Biochemist: What surface does the binder cover?

Structural biologist: A helical face of the lysozyme inhibitor LprI-like N-terminal domain-containing protein from Akkermansia, where exposed aromatic and aliphatic side chains lie among charged ones. Every structure and change in binding we discuss is predicted, not measured.

Biochemist: The target sequence is: MKTMPLILLLIFSGNVSKGIPEEQGNRPVADEQGLTVLLKKSSSPNNEQQANRIRVELWFYWEKRLQRVYQRLQQHYALRPELAEPLKISQQAWLTARDTTMHAYGFCLKKGKENKKEDGWFKANMNIMIIEMTETRCRILEELLAIIQSCDL

The starting design, an 89-residue minibinder, is: MLDEDFDEDIFVLIRYLRMSLPEDEISEEAVEFLNELEELDPEDYGEEISDDALKRLVSIASSSDVAENFPEQIKEIVEELEEYLEENQ

The predicted pose of the binder on its target:
């Protein structure tokens, strides 16, 4: 895997606002403006503590957006248990995979606290990883939602 | 007296609770309390947040029906705050 994850590219490059797909429709205008504001802040933090706080806010933006798309999918599948059950199993497995991955990184953070020199780097990487995992899942579920809405008869 | 590391943990916990708690589980009193904490600069949390306020924050987190689904990083913060409060009774 040589390609940089989308989130890592956006965070490190500072080129974050132009990658937002505006043509997909159905997104609340407030969600798009909220993401744009956060991405602008991430390009010019005053210090490392502020940078980490902005990354936490980005993570929480994607958490809320993921919750919303999952709720929409549950509503569409409410009367189709043969589709609802695999979706539920998939979401539970994904949440577990994210938590266990982040637990492994937590060991690195505890060691970084002992060294002090590495603490900011480990916190930054931990936040970047959870943002990427959450955004990627959210976008996959948004694509699924778009597919089922185009097939709704 | 709280560690400087707790300042960042408290910031994360407050923002997570504002984002994640269902509207029917969070009272108007809890929302006002979280708003008061958010008005403080996170760098001042160790000086400005009392142990009683920390107990209330932890209680909001621990009493939620969805607490079992919190990300592991959030659960770890709650556990660390609980350990601090038990040691400093």
């Amino acid at each position: 895997m040589k390609t940089m994850p989308l989130i890592l590219l956006l965070i490190f490059s500072g080129n974050v606002s132009k990658g937002i797909p505006e043509e997909q429709g159905n997104r609340p205008v407030a969600d798009e403006q909220g993401l744009t504001v956060l991405l602008k802040k991430s390009s010019s933090p005053n210090n490392e503590q502020q940078a980490n706080r902005i990354r936490v806010e980005l993570w929480f933006y994607w958490e809320k957006r993921l919750q919303r798309v999952y709720q929409r999918l549950q509503q569409h599948y409410a009367l189709r248990p043969e589709l609802a059950e695999p979706l539920k199993i998939s979401q539970q497995a994904w949440l577990t995979a994210r938590d266990t991955t982040m637990h492994a990184y937590g060991f690195c953070l505890k060691k970084g606290k002992e060294n002090k020199k590495e603490d900011g780097w480990f916190k930054a990487n931990m936040n970047i990883m959870i943002i990427e995992m959450t955004e990627t899942r959210c976008r996959i579920l948004e694509e699924l939602l778009a597919i089922i809405q185009s097939c709704d008869l | 007296m709280l560690d400087e590391d707790f300042d960042e943990d408290i910031f994360v916990l407050i923002r997570y609770l504002r984002m994640s708690l269902p509207e029917d589980e969070i009272s108007e009193e809890a929302v006002e309390f979280l708003n008061e904490l958010e008005e403080l600069d996170p760098e001042d949390y160790g000086e400005e947040i009392s142990d009683d306020a920390l107990k209330r924050l932890v209680s909001i987190a621990s009493s939620s029906d969805v607490a079992e689904n919190f990300p592991e990083q959030i659960k770890e913060i709650v556990e660390e705050l609980e350990e601090y409060l038990e040691e400093n009774q």

Each trial is compared with the baseline, the best design up to that point. What does N69R, in a binder loop, do?

Structural biologist: Computed binding goes up, and R69 joins the baseline. Neither asparagine nor arginine makes lasting contact with the target. The binder settles into a different pose, but no direct interaction explains the gain.

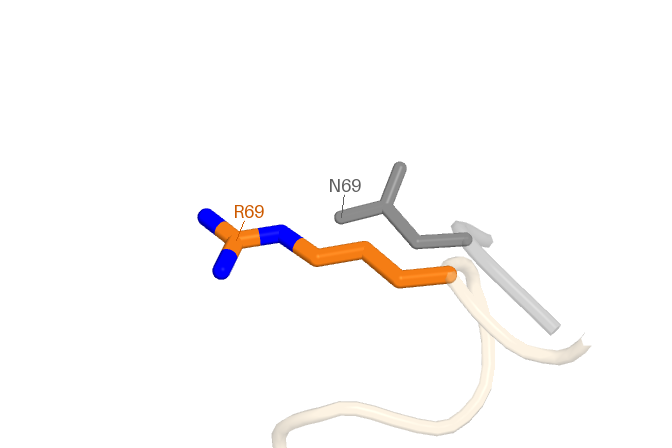
N69R, with no target residue near enough to draw; close-ups show the old side chain in gray, the new in orange and target residues in blue. These views use one predicted model apiece and draw its polar contacts as dashes; the description keeps to bonds found in a majority of the models.

Biochemist: And P71I, in the same loop?

Structural biologist: That is a large predicted loss. Proline rests against the target's W59, whereas with isoleucine the complex cannot be modelled reliably. Isoleucine is also nonpolar, so what is missing may be proline's ring shape or its restraint on the backbone.

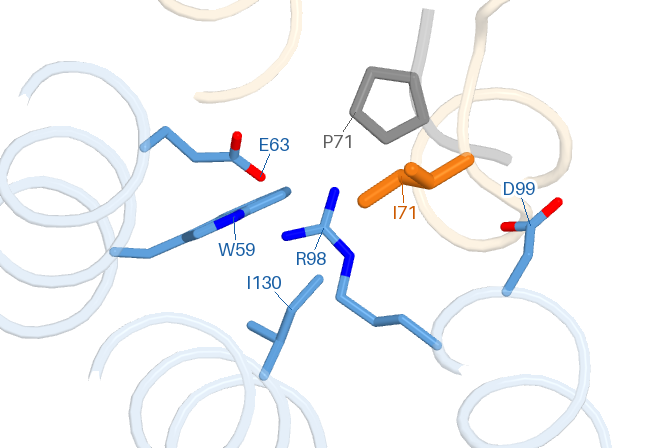
P71I with target W59, E63, R98, D99 and I130.

Biochemist: What about Q73N, in binder helix 5?

Structural biologist: Computed binding goes down sharply. Glutamine only grazes target W59, D99, M102 and I130, yet shortening it by a methylene leaves the binder's placement uncertain. Such light contacts do not readily explain so large an effect.

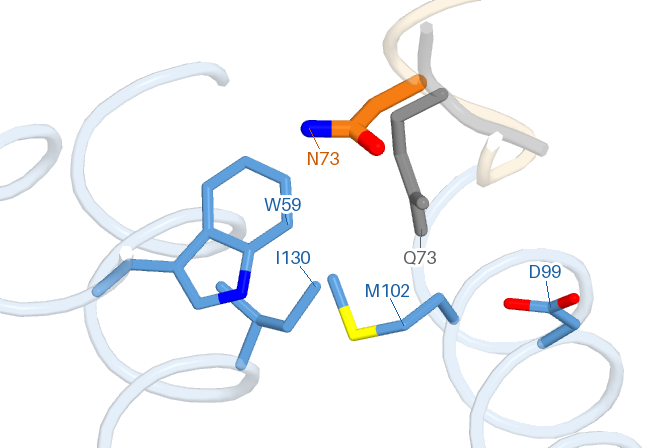
Q73N with target W59, D99, M102 and I130.

Biochemist: How does R15K, in binder helix 1, fare?

Structural biologist: It is expected to reduce affinity. Arginine lies against target F60 and forms a salt bridge with target E57. Lysine keeps the F60 contact but loses the bridge, suggesting that positive charge needs arginine's reach and broad guanidinium group here.

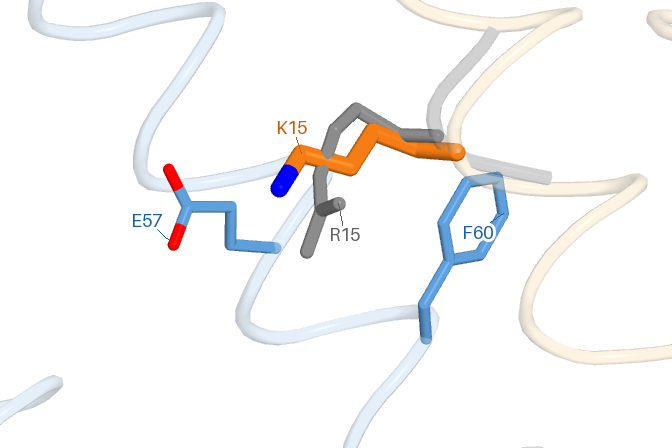
R15K with target E57 and F60.

Biochemist: What happens with E43D, in binder helix 3?

Structural biologist: The predicted effect is positive, and D43 is carried forward. Glutamate just brushes target Q49, while aspartate forms a salt bridge with target R53. The charge is unchanged, so the shorter side chain probably positions it better.

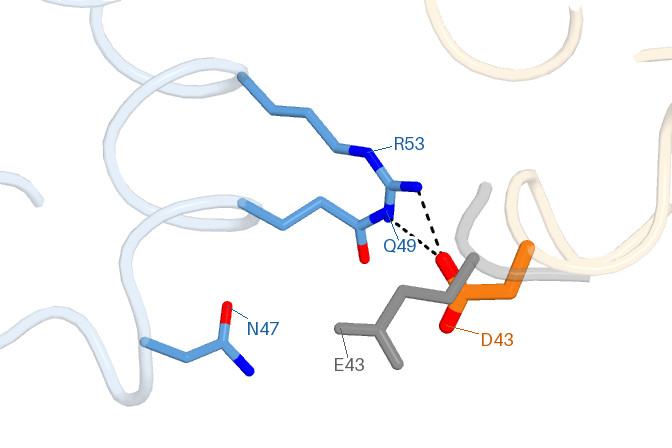
E43D with target N47, Q49 and R53.

Biochemist: And F11L, back in helix 1?

Structural biologist: Computed binding goes down steeply. Phenylalanine covers target R53 and V56, but leucine holds no persistent contact, and the binder moves. Binder Y16, E72 and Q73 find new partners in target W59, H103 and M126, respectively. Meanwhile binder P42 leaves target R53, and backbone hydrogen bonds from binder M19 to target K64 and binder E72 to target D99 disappear. The broad aromatic ring seems to anchor the pose.

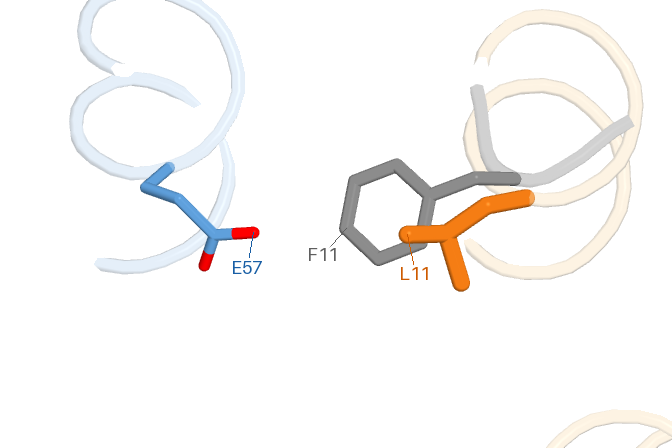
F11L with target E57, the old binder superimposed on the new pose.

Biochemist: What does P71D do in the binder's loop?

Structural biologist: It is expected to reduce affinity greatly. No dependable arrangement of the complex emerges. Aspartate gives up the ring that meets target W59 and would put a charge beside that aromatic surface, although isoleucine shows that a large predicted loss needs no charge.

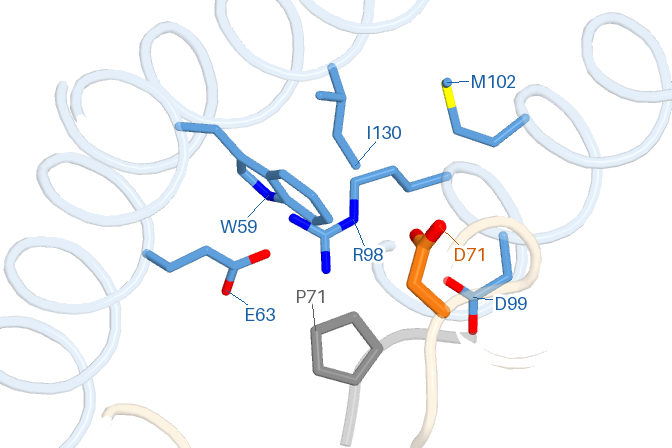
P71D with target W59, E63, R98, D99, M102 and I130.

Biochemist: How about E8A, in binder helix 1?

Structural biologist: That gives a predicted loss. Glutamate touches and hydrogen-bonds to target Q49 and forms a salt bridge with target R53. Alanine merely contacts target K123, which apparently cannot make up for removing the carboxylate.

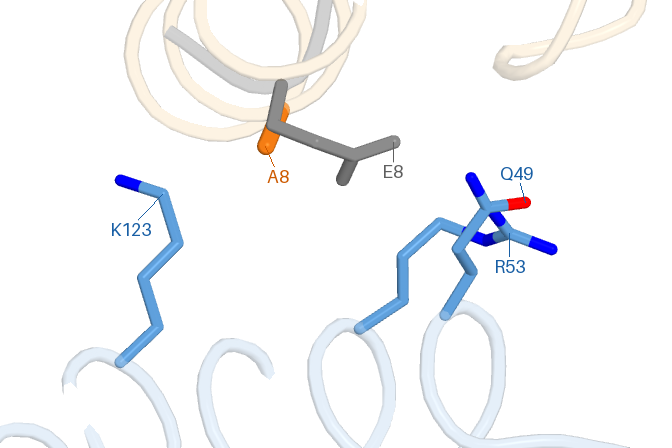
E8A with target Q49, R53 and K123.

Biochemist: And S20I, farther along that helix?

Structural biologist: It is expected to enhance affinity, so I20 enters the baseline. Serine has no regular partner, whereas isoleucine nestles against target F60, E63 and K64. Binder V12 and I74 also gain contact with F60, while binder M19 gives up E63 and K64, including its backbone hydrogen bond. Better nonpolar cover of F60 and the neighboring side-chain stems plausibly outweighs that cost.

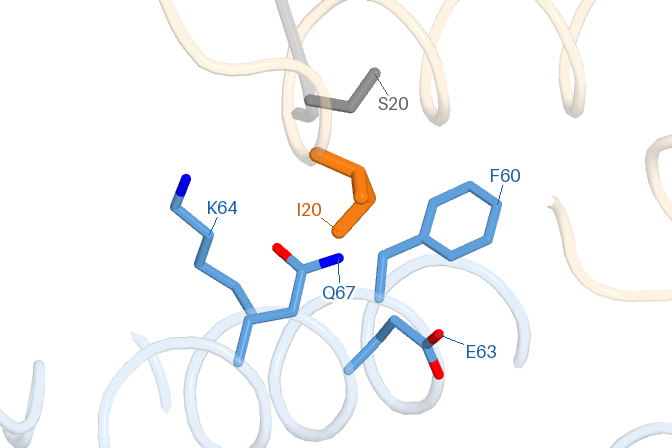
S20I with target F60, E63, K64 and Q67.

Biochemist: What about the adjacent binder replacement, M19T?

Structural biologist: Computed binding is essentially unchanged, and the baseline keeps methionine. Both side chains touch target F60. Binder I20 gains a backbone hydrogen bond to target Q67, while binder V12 loses contact with F60 and binder R15 fits less closely against target E57. These changes may cancel out.

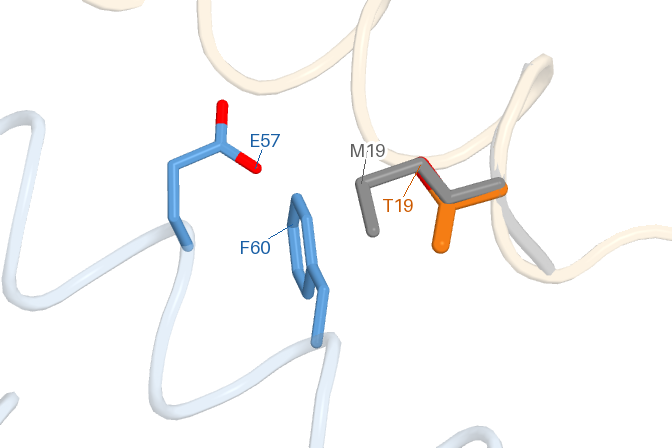
M19T with target E57 and F60.

Biochemist: What comes of Q73R in helix 5?

Structural biologist: The predicted effect is strongly negative. In this baseline, glutamine rests against target M102, while arginine meets target W59 instead. Binder M19 regains target E63 and K64, but binder E8 loses target Q49 and binder V12 loses target F60. The longer, charged side chain appears to disturb the fit as far away as helix 1.

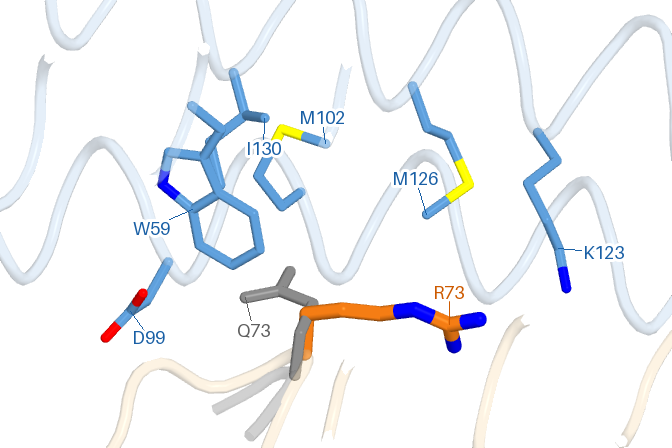
Q73R with target W59, D99, M102, K123, M126 and I130.

Biochemist: And E8D in helix 1?

Structural biologist: The predicted effect is neutral, so E8 stays. Aspartate fits less snugly against target Q49, but preserves that hydrogen bond and the salt bridge to target R53, and adds a bridge to target K123. Taken with alanine, this suggests the carboxylate matters more than its exact reach.

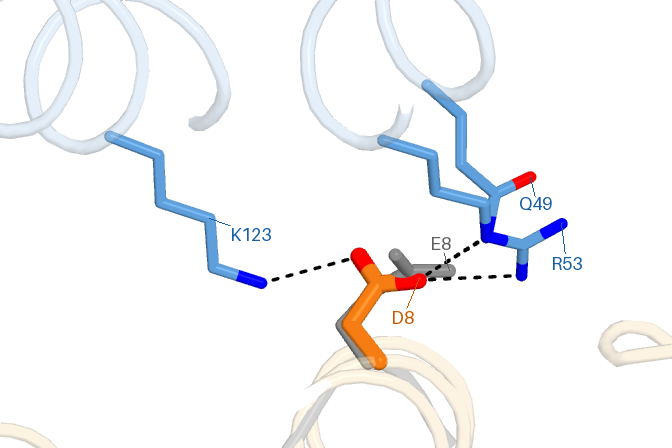
E8D with target Q49, R53 and K123.

Biochemist: How does the binder respond to Q73L?

Structural biologist: Computed binding goes down. Leucine trades target M102 for W59 and M126. Binder M19 recovers its backbone hydrogen bond to target K64, while binder R15 loosens against target E57. Since shorter, longer and nonpolar replacements all give predicted losses, glutamine's combination of length and neutral polarity may be what fits.

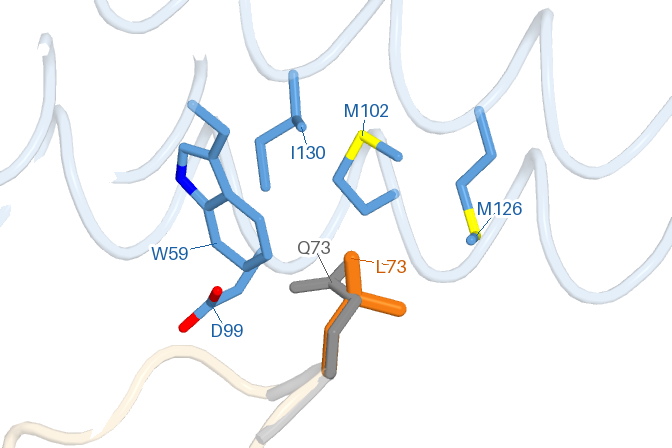
Q73L with target W59, D99, M102, M126 and I130.

Biochemist: What does V12I do in binder helix 1?

Structural biologist: It brings a predicted loss. Valine touches both target V56 and F60, but isoleucine retains only V56. Even an extra methylene seems hard to accommodate between them.

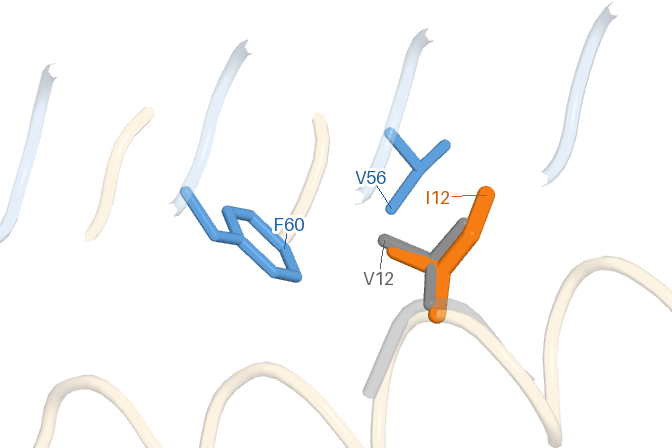
V12I with target V56 and F60.

Biochemist: And V12Y at the same position?

Structural biologist: The predicted loss is large. Valine's fit against target V56 and F60 gives way to a complex too uncertain to interpret. Crowding by the bulky ring is a reasonable inference, consistent with isoleucine.

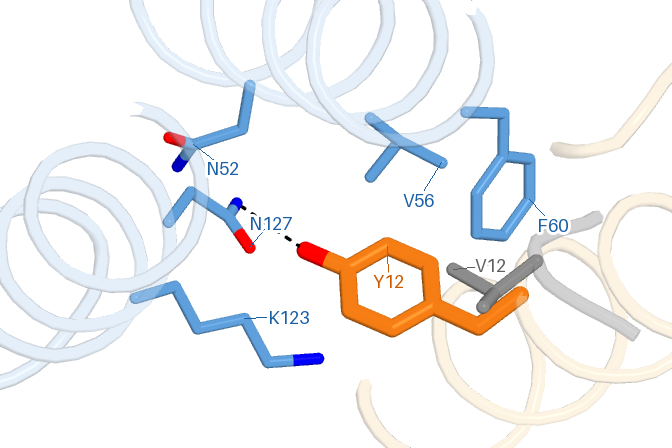
V12Y with target N52, V56, F60, K123 and N127.

Biochemist: What about the charge reversal E72K, in binder helix 5?

Structural biologist: Computed binding holds about level, and E72 is retained. Both residues lie against target D99 and hydrogen-bond to it through the backbone. Lysine removes a close pairing of negative charges but forms no salt bridge, so the backbone contact probably matters more than the charge.

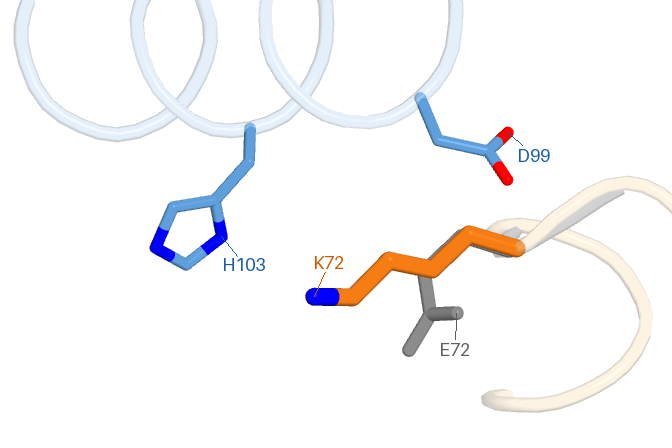
E72K with target D99 and H103.

Biochemist: And P71V, in the binder's loop?

Structural biologist: The predicted effect is strongly negative. Valine still touches target W59, but the binder repositions. Its I20 loses target F60, E63 and K64, while its M19 picks up E63. Together with isoleucine and aspartate, this suggests that proline shapes the loop in a way the wider interface depends on.

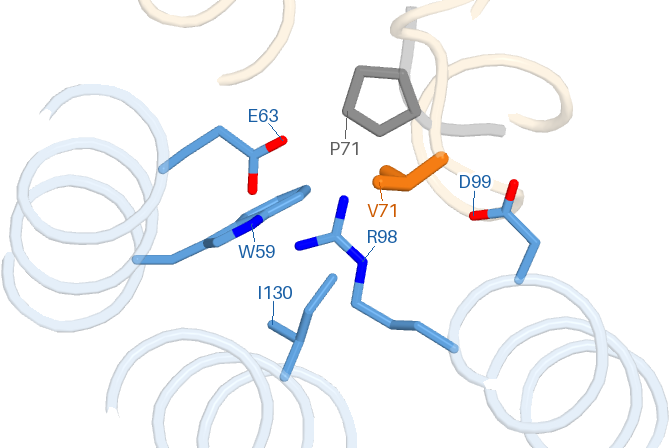
P71V with target W59, E63, R98, D99 and I130.

Biochemist: Which design comes out best overall?

Structural biologist: The one combining N69R, E43D and S20I. It shows a large predicted gain over the start, with a confidently modelled interface.

Its sequence is: MLDEDFDEDIFVLIRYLRMILPEDEISEEAVEFLNELEELDPDDYGEEISDDALKRLVSIASSSDVAERFPEQIKEIVEELEEYLEENQ

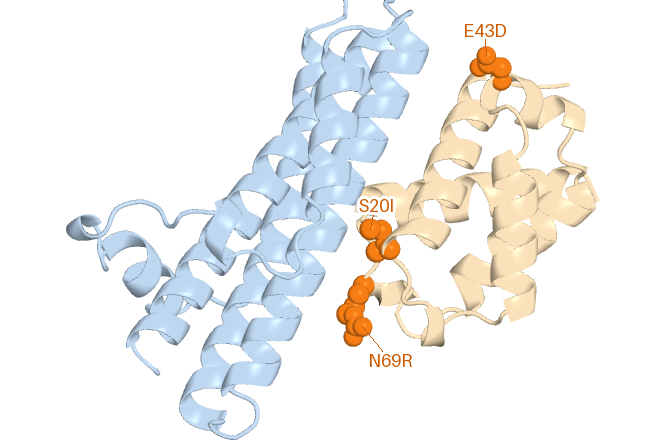
The final complex, with the target in pale blue, the binder in pale orange and side chains that differ from the start as orange spheres.

Biochemist: So what does this target want from a binder?

Structural biologist: The predictions favor close-fitting nonpolar cover of target V56, W59 and F60. On the binder, that means an aromatic ring at 11, a compact valine at 12, a hydrophobe such as isoleucine at 20 and proline at 71. Binder Y16 and I74 add to this cover, though neither is varied.

Around that patch, they favor binder carboxylates facing target R53, with either acid at 8 and aspartate at 43, plus arginine at 15 for target E57 and glutamine at 73 beside target M102. Binder R69 is favored for unclear reasons, while positions 19 and 72 tolerate the replacements tried.

The changes to avoid, by these predictions, are shrinking binder F11, enlarging V12, removing the acid at 8, swapping R15 for lysine, and replacing P71 or Q73, even with something chemically similar.